The binder covered a mostly helical surface of a MarR family transcriptional regulator from Acinetobacter, where a hydrophobic patch lay between acidic side chains and a pair of neighbouring lysines. All structures and outcomes here are computational predictions of the interface, and none has been checked by experiment.

Target sequence: MQKINIDRHATAQINMLANKLMLKSSTAYTQKFGIGMTEWRIISVLSSASDCSVQKISDILGLDKAAVSRTVKKLEEKKYIEVNGHSEDKRTYVINLTSTGQELYDVASDFALEREKQLLEELEESEKDQLFNLLKKLRNKVDQM

Starting design, a 70-residue minibinder: QETPAERAARRARRIVRLIAHLIENLAERNGEPDPELEAELRAAIKAFEETGSSSELERLLQVAQRRLSQ

The target's Phe33, Tyr80, Leu104 and Val107 formed the patch. Binder helix 1 ran across it and along the acidic edge of Glu103, Asp106, Asp110 and Glu114, while helix 3 reached from target Lys32, over the loop at Gly34, to Lys78. The starting design served as the first running best.

## Round 1: position 11

Binder Arg11, on helix 1, was changed to Tyr. The arginine had formed salt bridges with target Asp110 and Glu114. The modelled interface improved, and the variant became the running best.

Tyr11 lay against target Phe33 and Val107. Binder Ile15 also reached Phe33, and Arg14 took up a salt bridge to Asp110. Covering hydrophobic surface was probably worth more here than the original charge pairs, which compete with water.

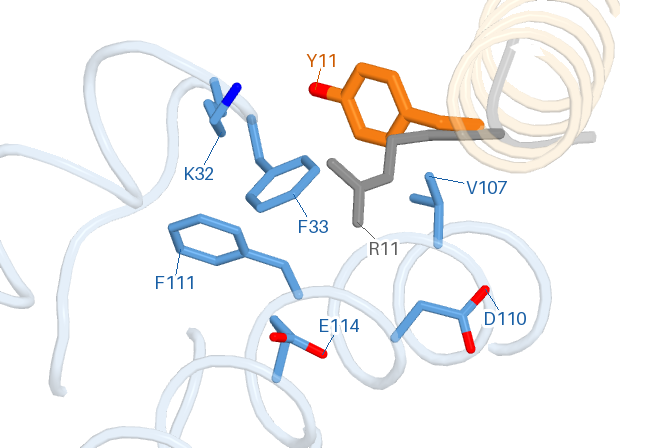
Arg11 to Tyr, with the old side chain in gray, the new one in orange, and target residues including Phe33, Val107, Asp110 and Glu114 in blue. These views use one predicted model apiece and draw its polar contacts as dashes; the discussion ignores those that don't recur across predictions.

## Round 2: position 61

On binder helix 3, Leu61, which rested on target Phe33, was changed to Phe. The variant underperformed in silico.

Phe61 still touched Phe33, but binder Tyr11 and Ile15 no longer did, and Leu22 left target Tyr80. The larger ring may have crowded its neighbours off the patch.

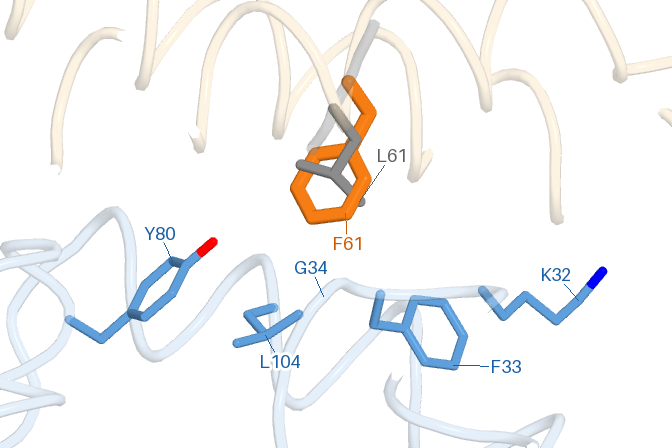
Leu61 to Phe, beside target Phe33, Tyr80 and Leu104.

## Round 3: positions 14, 62 and 65

This round combined Arg14 to Tyr, Gln62 to Arg and Gln65 to Tyr. On helix 1, Arg14 had contacted target Val107, Asp110 and the Asp106 backbone. On helix 3, Gln62 had hydrogen-bonded to the target backbone at Thr30 and Gln31, and Gln65 to the Phe33 backbone and Tyr80. The modelled interface deteriorated sharply.

The binder could not be placed reliably. Lost hydrogen bonds were a plausible cause, though no single change could be blamed.

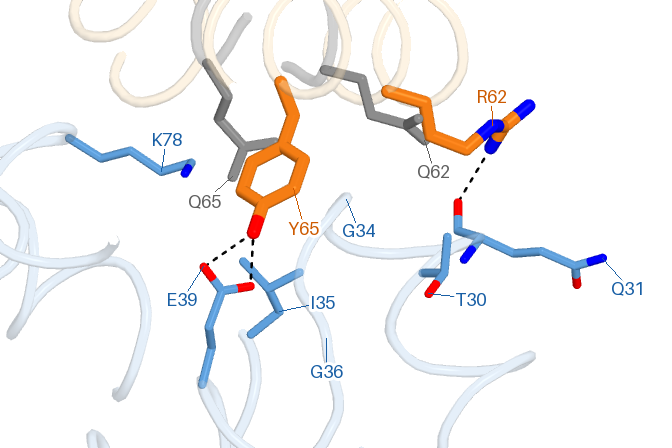
Gln65 to Tyr and Gln62 to Arg, with target Thr30, Gln31, Gly34 and Lys78.

## Round 4: position 61

Binder Leu61 was changed to Glu at its contact with target Phe33. This design underperformed the running best by a wide margin in silico.

No dependable binding arrangement emerged. A carboxylate is costly to strip of water, and the aromatic ring probably offered little in return.

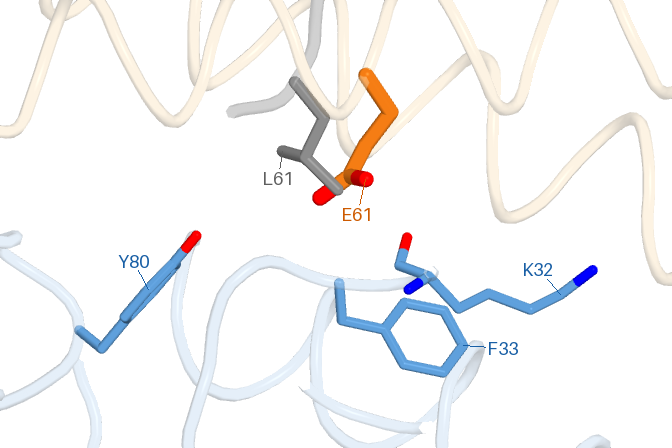
Leu61 to Glu, near target Lys32, Phe33 and Tyr80.

## Round 5: positions 53 and 69

Ser53 to Asp, in a binder loop, was paired with Ser69 to Asn, at the end of helix 3. Ser53 had made no lasting target contact, and Ser69 had only grazed target Lys78. A large deterioration of the modelled interface followed.

The new residues were just as peripheral. Elsewhere, binder Glu28 gained a salt bridge to target Lys79, while Ile15, Leu18 and Leu22 lost packing against target Phe33, Glu103 and Thr100, respectively. Contacts at the changed positions did not explain the result.

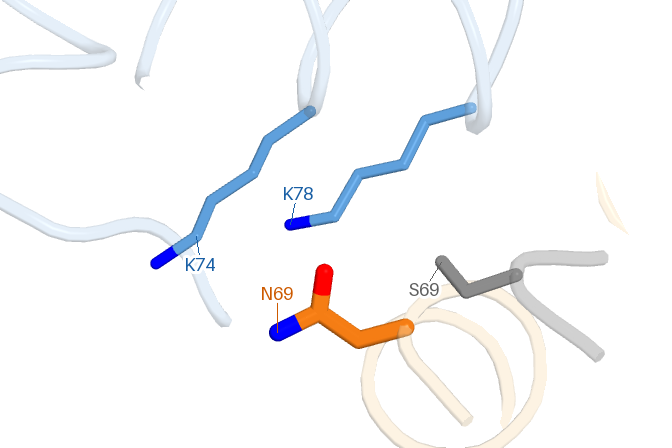
Ser69 to Asn, with target Lys74 and Lys78.

## Round 6: position 11

Binder Tyr11, lying against target Phe33 and Val107, was changed to Trp. The modelled interface deteriorated.

Trp11 kept both partners and added target Lys32, but binder Ile15 lost Phe33 and Val107. The bulkier indole seemed to gain its reach at the expense of the residue one turn along.

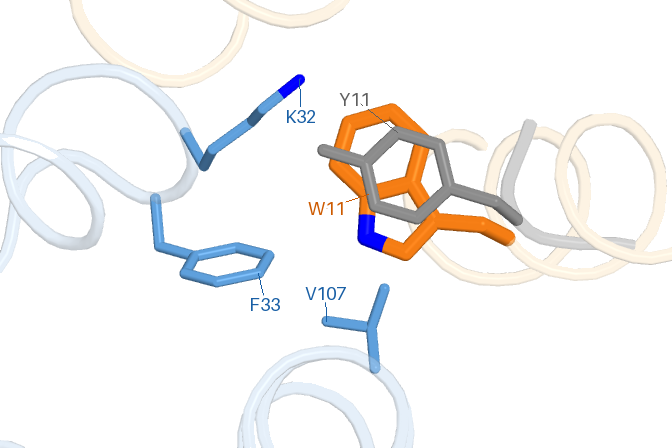
Tyr11 to Trp, beside target Lys32, Phe33 and Val107.

## Round 7: position 61

The change was Leu61 to Tyr, where the binder met target Phe33. In silico, the variant underperformed badly.

Tyr61 retained the packing and added hydrogen bonds to target Tyr80 and the Phe33 backbone. However, binder Arg14, Ile15 and Leu22 lost their respective contacts with the Asp106 backbone, Phe33 and Tyr80. As with Phe, a ring here appeared to disturb the seating of helix 1.

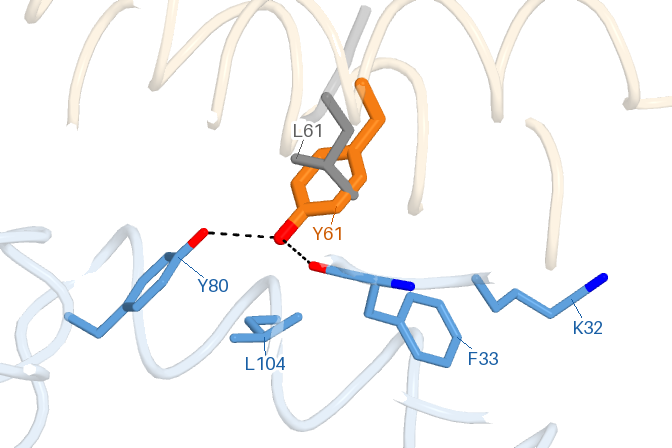
Leu61 to Tyr, with target Phe33, Tyr80 and Leu104.

## Round 8: position 15

Ile15 on binder helix 1, in contact with target Phe33 and Val107, was changed to Arg. The modelled interface deteriorated severely.

The prediction gave no trustworthy placement for the binder. A long, charged side chain was probably a poor match for this nonpolar spot.

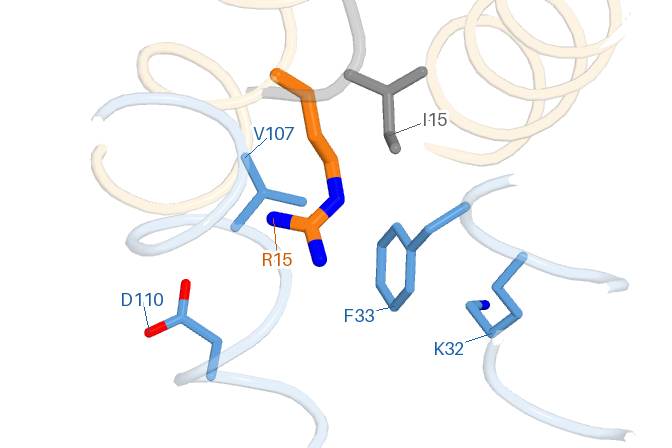
Ile15 to Arg, near target Phe33, Val107 and Asp110.

## Round 9: positions 21, 62 and 65

His21 to Tyr, on binder helix 1, accompanied Gln62 to Leu and Gln65 to Val. His21 had touched target Thr100 and Glu103, and both glutamines had hydrogen-bonded to the target backbone just before Gly34. The combination underperformed in silico.

Tyr21 added target Ser99 and Leu62 met Phe33, but Val65 hardly reached the surface. The glutamines' hydrogen bonds were gone, which may have outweighed the added packing, although the changes were not tested separately.

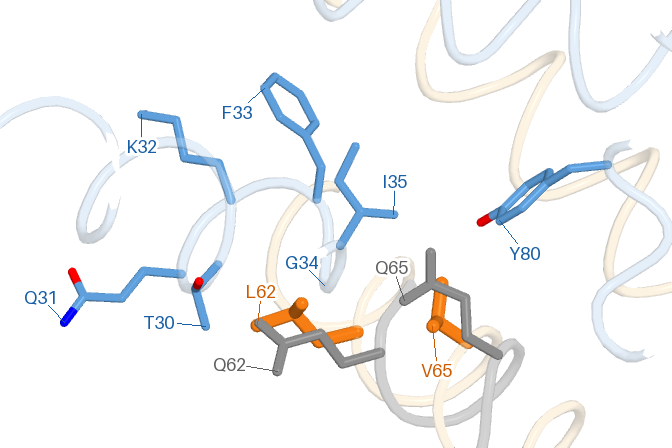
Gln62 to Leu and Gln65 to Val, with target Thr30, Gln31, Phe33, Gly34 and Tyr80.

## Round 10: position 61

Binder Leu61, seated on target Phe33, was changed to Pro. The result was a steep deterioration in the modelled interface.

Pro61 still met Phe33, but binder Ile15 lost it, and Gln62 and Arg14 lost their bonds to the target backbone at Gln31 and Asp106. Proline lacks the amide hydrogen needed within a helix and may have distorted helix 3.

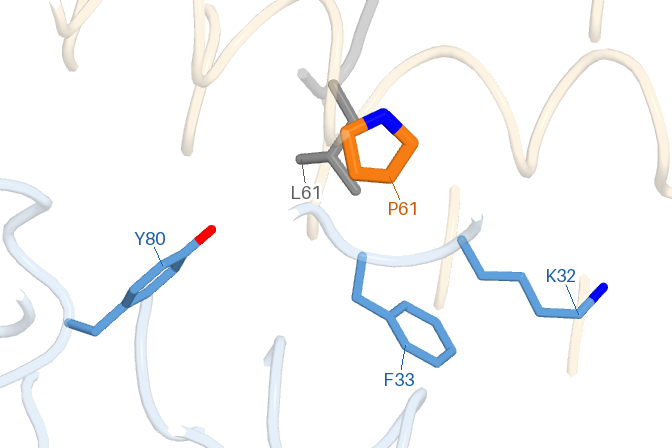
Leu61 to Pro, beside target Lys32, Phe33 and Tyr80.

## Round 11: position 68

Near the end of binder helix 3, Leu68 was changed to Glu. The leucine had lain against target Lys78 and Lys79. The variant underperformed the running best in silico.

Glu68 touched only Lys78 and formed no salt bridge, while helix 1 both gained and lost contacts. Lysine has a long hydrocarbon stem, and this position seemed to face the stems more than the charged tips.

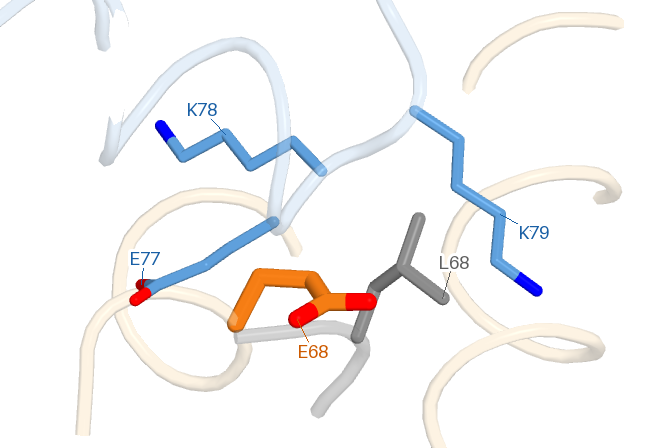
Leu68 to Glu, with target Glu77, Lys78 and Lys79.

## Round 12: positions 62 and 65

Gln62 to Tyr and Gln65 to Phe were made together. Both binder glutamines had sat against target Gly34 and hydrogen-bonded to the nearby backbone. The modelled interface deteriorated greatly.

The binder's position was too uncertain to assign contacts. Bulky rings probably could not reproduce the close polar fit of the amides.

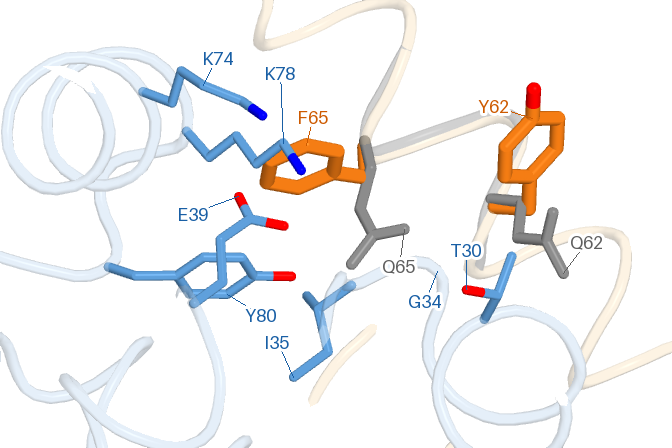
Gln65 to Phe and Gln62 to Tyr, with the variant laid onto the earlier design's pose near target Thr30, Gly34 and Tyr80.

## Round 13: positions 11 and 50

Tyr11 to Arg restored the starting residue, alongside Glu50 to Asp on binder helix 2. Tyr11 had covered target Phe33 and Val107, whereas Glu50 had no persistent target contact. The pair underperformed in silico.

Arg11 paired with target Asp110 and binder Arg7 with Glu114, but Ile15 left the hydrophobic patch. Asp50 stayed out of the interface. In light of round 1, losing the tyrosine was the likelier cause.

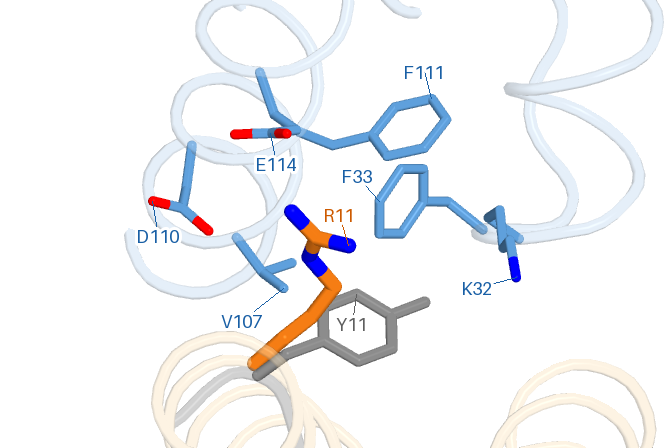
Tyr11 to Arg, with target Phe33, Val107, Asp110 and Glu114.

## Round 14: positions 22 and 68

The running best, still carrying only Arg11 to Tyr, received Leu22 to His and Leu68 to Gln. Leu22, on helix 1, had touched target Tyr80 and Thr100, and Leu68 had touched Lys78 and Lys79. The variant outperformed it in silico, and both changes were carried forward.

His22 packed against Tyr80 and hydrogen-bonded to it, and Gln68 kept both lysine contacts. Binder His21 gained target Ser99, while Asn25 lost Lys79. The new hydrogen bond may have helped, but neither change was isolated.

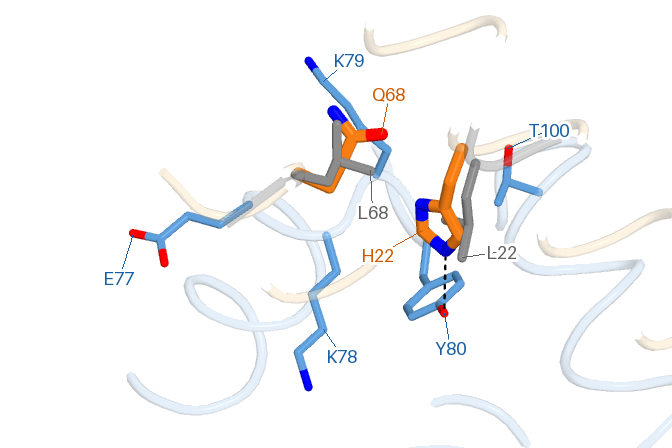
Leu22 to His and Leu68 to Gln, with target Lys78, Lys79, Tyr80 and Thr100.

## Round 15: positions 25, 61 and 68

The binder changes were Asn25 to Val, Leu61 to Phe and Gln68 to Val. Asn25, on helix 1, had hydrogen-bonded to target Thr100, Leu61 had met Phe33, and Gln68 had lain along Lys78 and Lys79. The modelled interface deteriorated.

Val25 touched Lys79, and Phe61 and Val68 kept their predecessors' partners. Binder Ile15 again lost target Phe33, as in round 2, suggesting that Phe61 contributed to the decline.

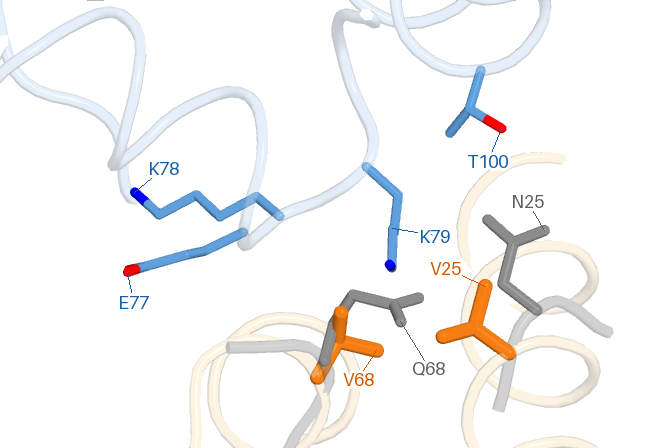
Gln68 to Val and Asn25 to Val, near target Lys78, Lys79 and Thr100.

## Round 16: positions 22, 25 and 68

Here Asn25 to Val and Gln68 to Val were combined with His22 to Leu. Binder His22 and Asn25 had hydrogen-bonded to target Tyr80 and Thr100, respectively, and Gln68 had contacted the lysine pair. The modelled interface improved, making this the running best.

Leu22 and Val68 rested on target Lys78, and Val25 on Lys79. Binder His21 gained a hydrogen bond to the Lys78 backbone and Arg14 a salt bridge to Glu103, though Ile15 lost Val107. Nonpolar packing on the lysine stems plausibly made up for the lost bonds, with the credit belonging to the set as a whole.

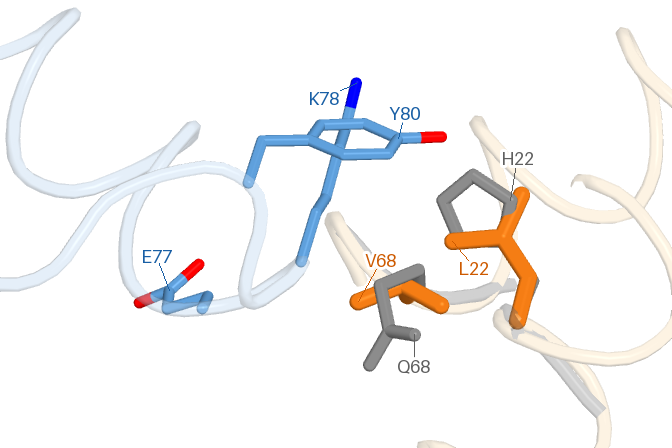
Gln68 to Val and His22 to Leu, with the old binder laid onto the new pose beside target Glu77, Lys78 and Tyr80.

## Round 17: positions 21, 25 and 68

This round introduced His21 to Leu, Val25 to Lys and Val68 to Asp. Binder His21 had bonded to the target's Lys78 backbone and touched Lys79 and Thr100, while the valines had covered the lysine pair. The design underperformed heavily in silico.

No reliable complex was predicted. Losing the histidine's hydrogen bond and putting charges at nonpolar contacts could each have contributed.

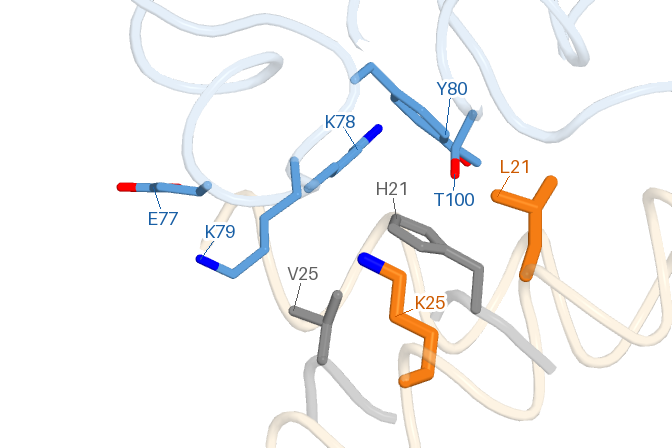
His21 to Leu and Val25 to Lys, with the variant laid onto the earlier design's pose near target Lys78, Lys79 and Thr100.

## Round 18: position 68

Binder Val68, resting on target Lys78, was changed to His. The modelled interface deteriorated markedly.

His68 hydrogen-bonded to target Glu77 and gave up Lys78. Contacts shifted as far away as binder Tyr11, which lost target Phe33, so the new bond may have come with a less favorable seating of the whole binder.

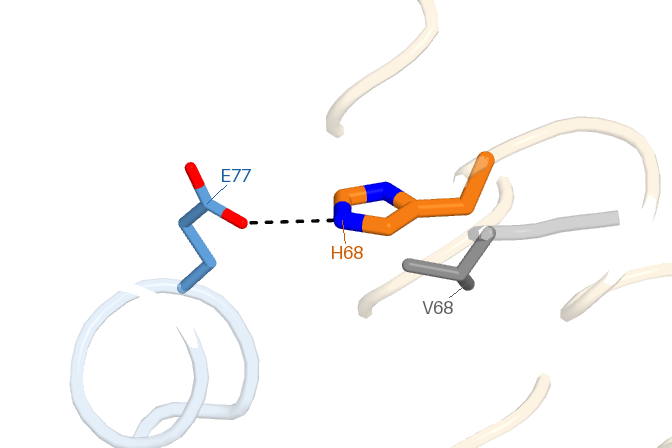
Val68 to His, with the old binder laid onto the new pose beside target Glu77.

## The overall best design

The round 16 design ranked highest and far outperformed the start in silico, with a confidently predicted interface. It differed from the start by Arg11 to Tyr, Asn25 to Val and Leu68 to Val.

Final sequence: QETPAERAARYARRIVRLIAHLIEVLAERNGEPDPELEAELRAAIKAFEETGSSSELERLLQVAQRRVSQ

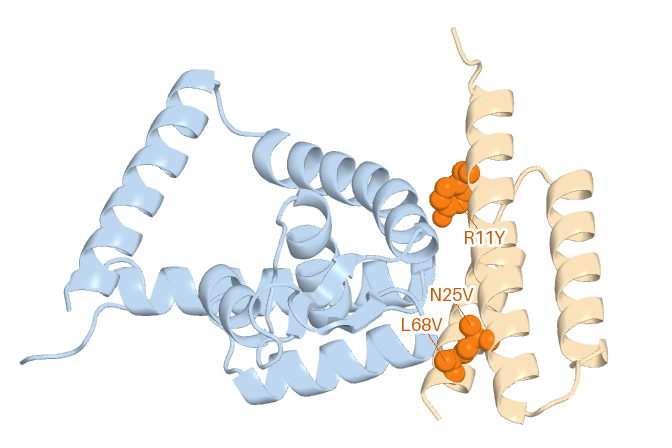
The whole final complex, with the target in pale blue, the binder in pale orange and the side chains that differ from the start as orange spheres.

## What the predictions favored

The predictions favored a snug hydrophobic cluster around target Phe33, built from binder Tyr11, Ile15 and Leu61. Tyrosine suited position 11 better than Arg or Trp, and leucine suited position 61 better than Phe, Tyr, Glu or Pro. At target Lys78 and Lys79, the preferred combination was aliphatic, with binder Leu22, Val25 and Val68.

Polar residues completed the modelled interface. Binder Arg14 paired with target Glu103 and Asp106, Arg17 with Glu103, and Glu58 with Lys32. Binder His21 and Gln65 hydrogen-bonded to the target backbone, and Gln62 sat against Gly34. These residues were changed only in groups or not at all, so their individual worth remained uncertain.

The predictions argued against charge at positions 15 and 61, rings at 61, an acid or histidine at 68, and replacing Gln62 and Gln65 together. They also disfavored larger side chains that added contacts of their own while the rest of the cluster lost its hold on target Phe33.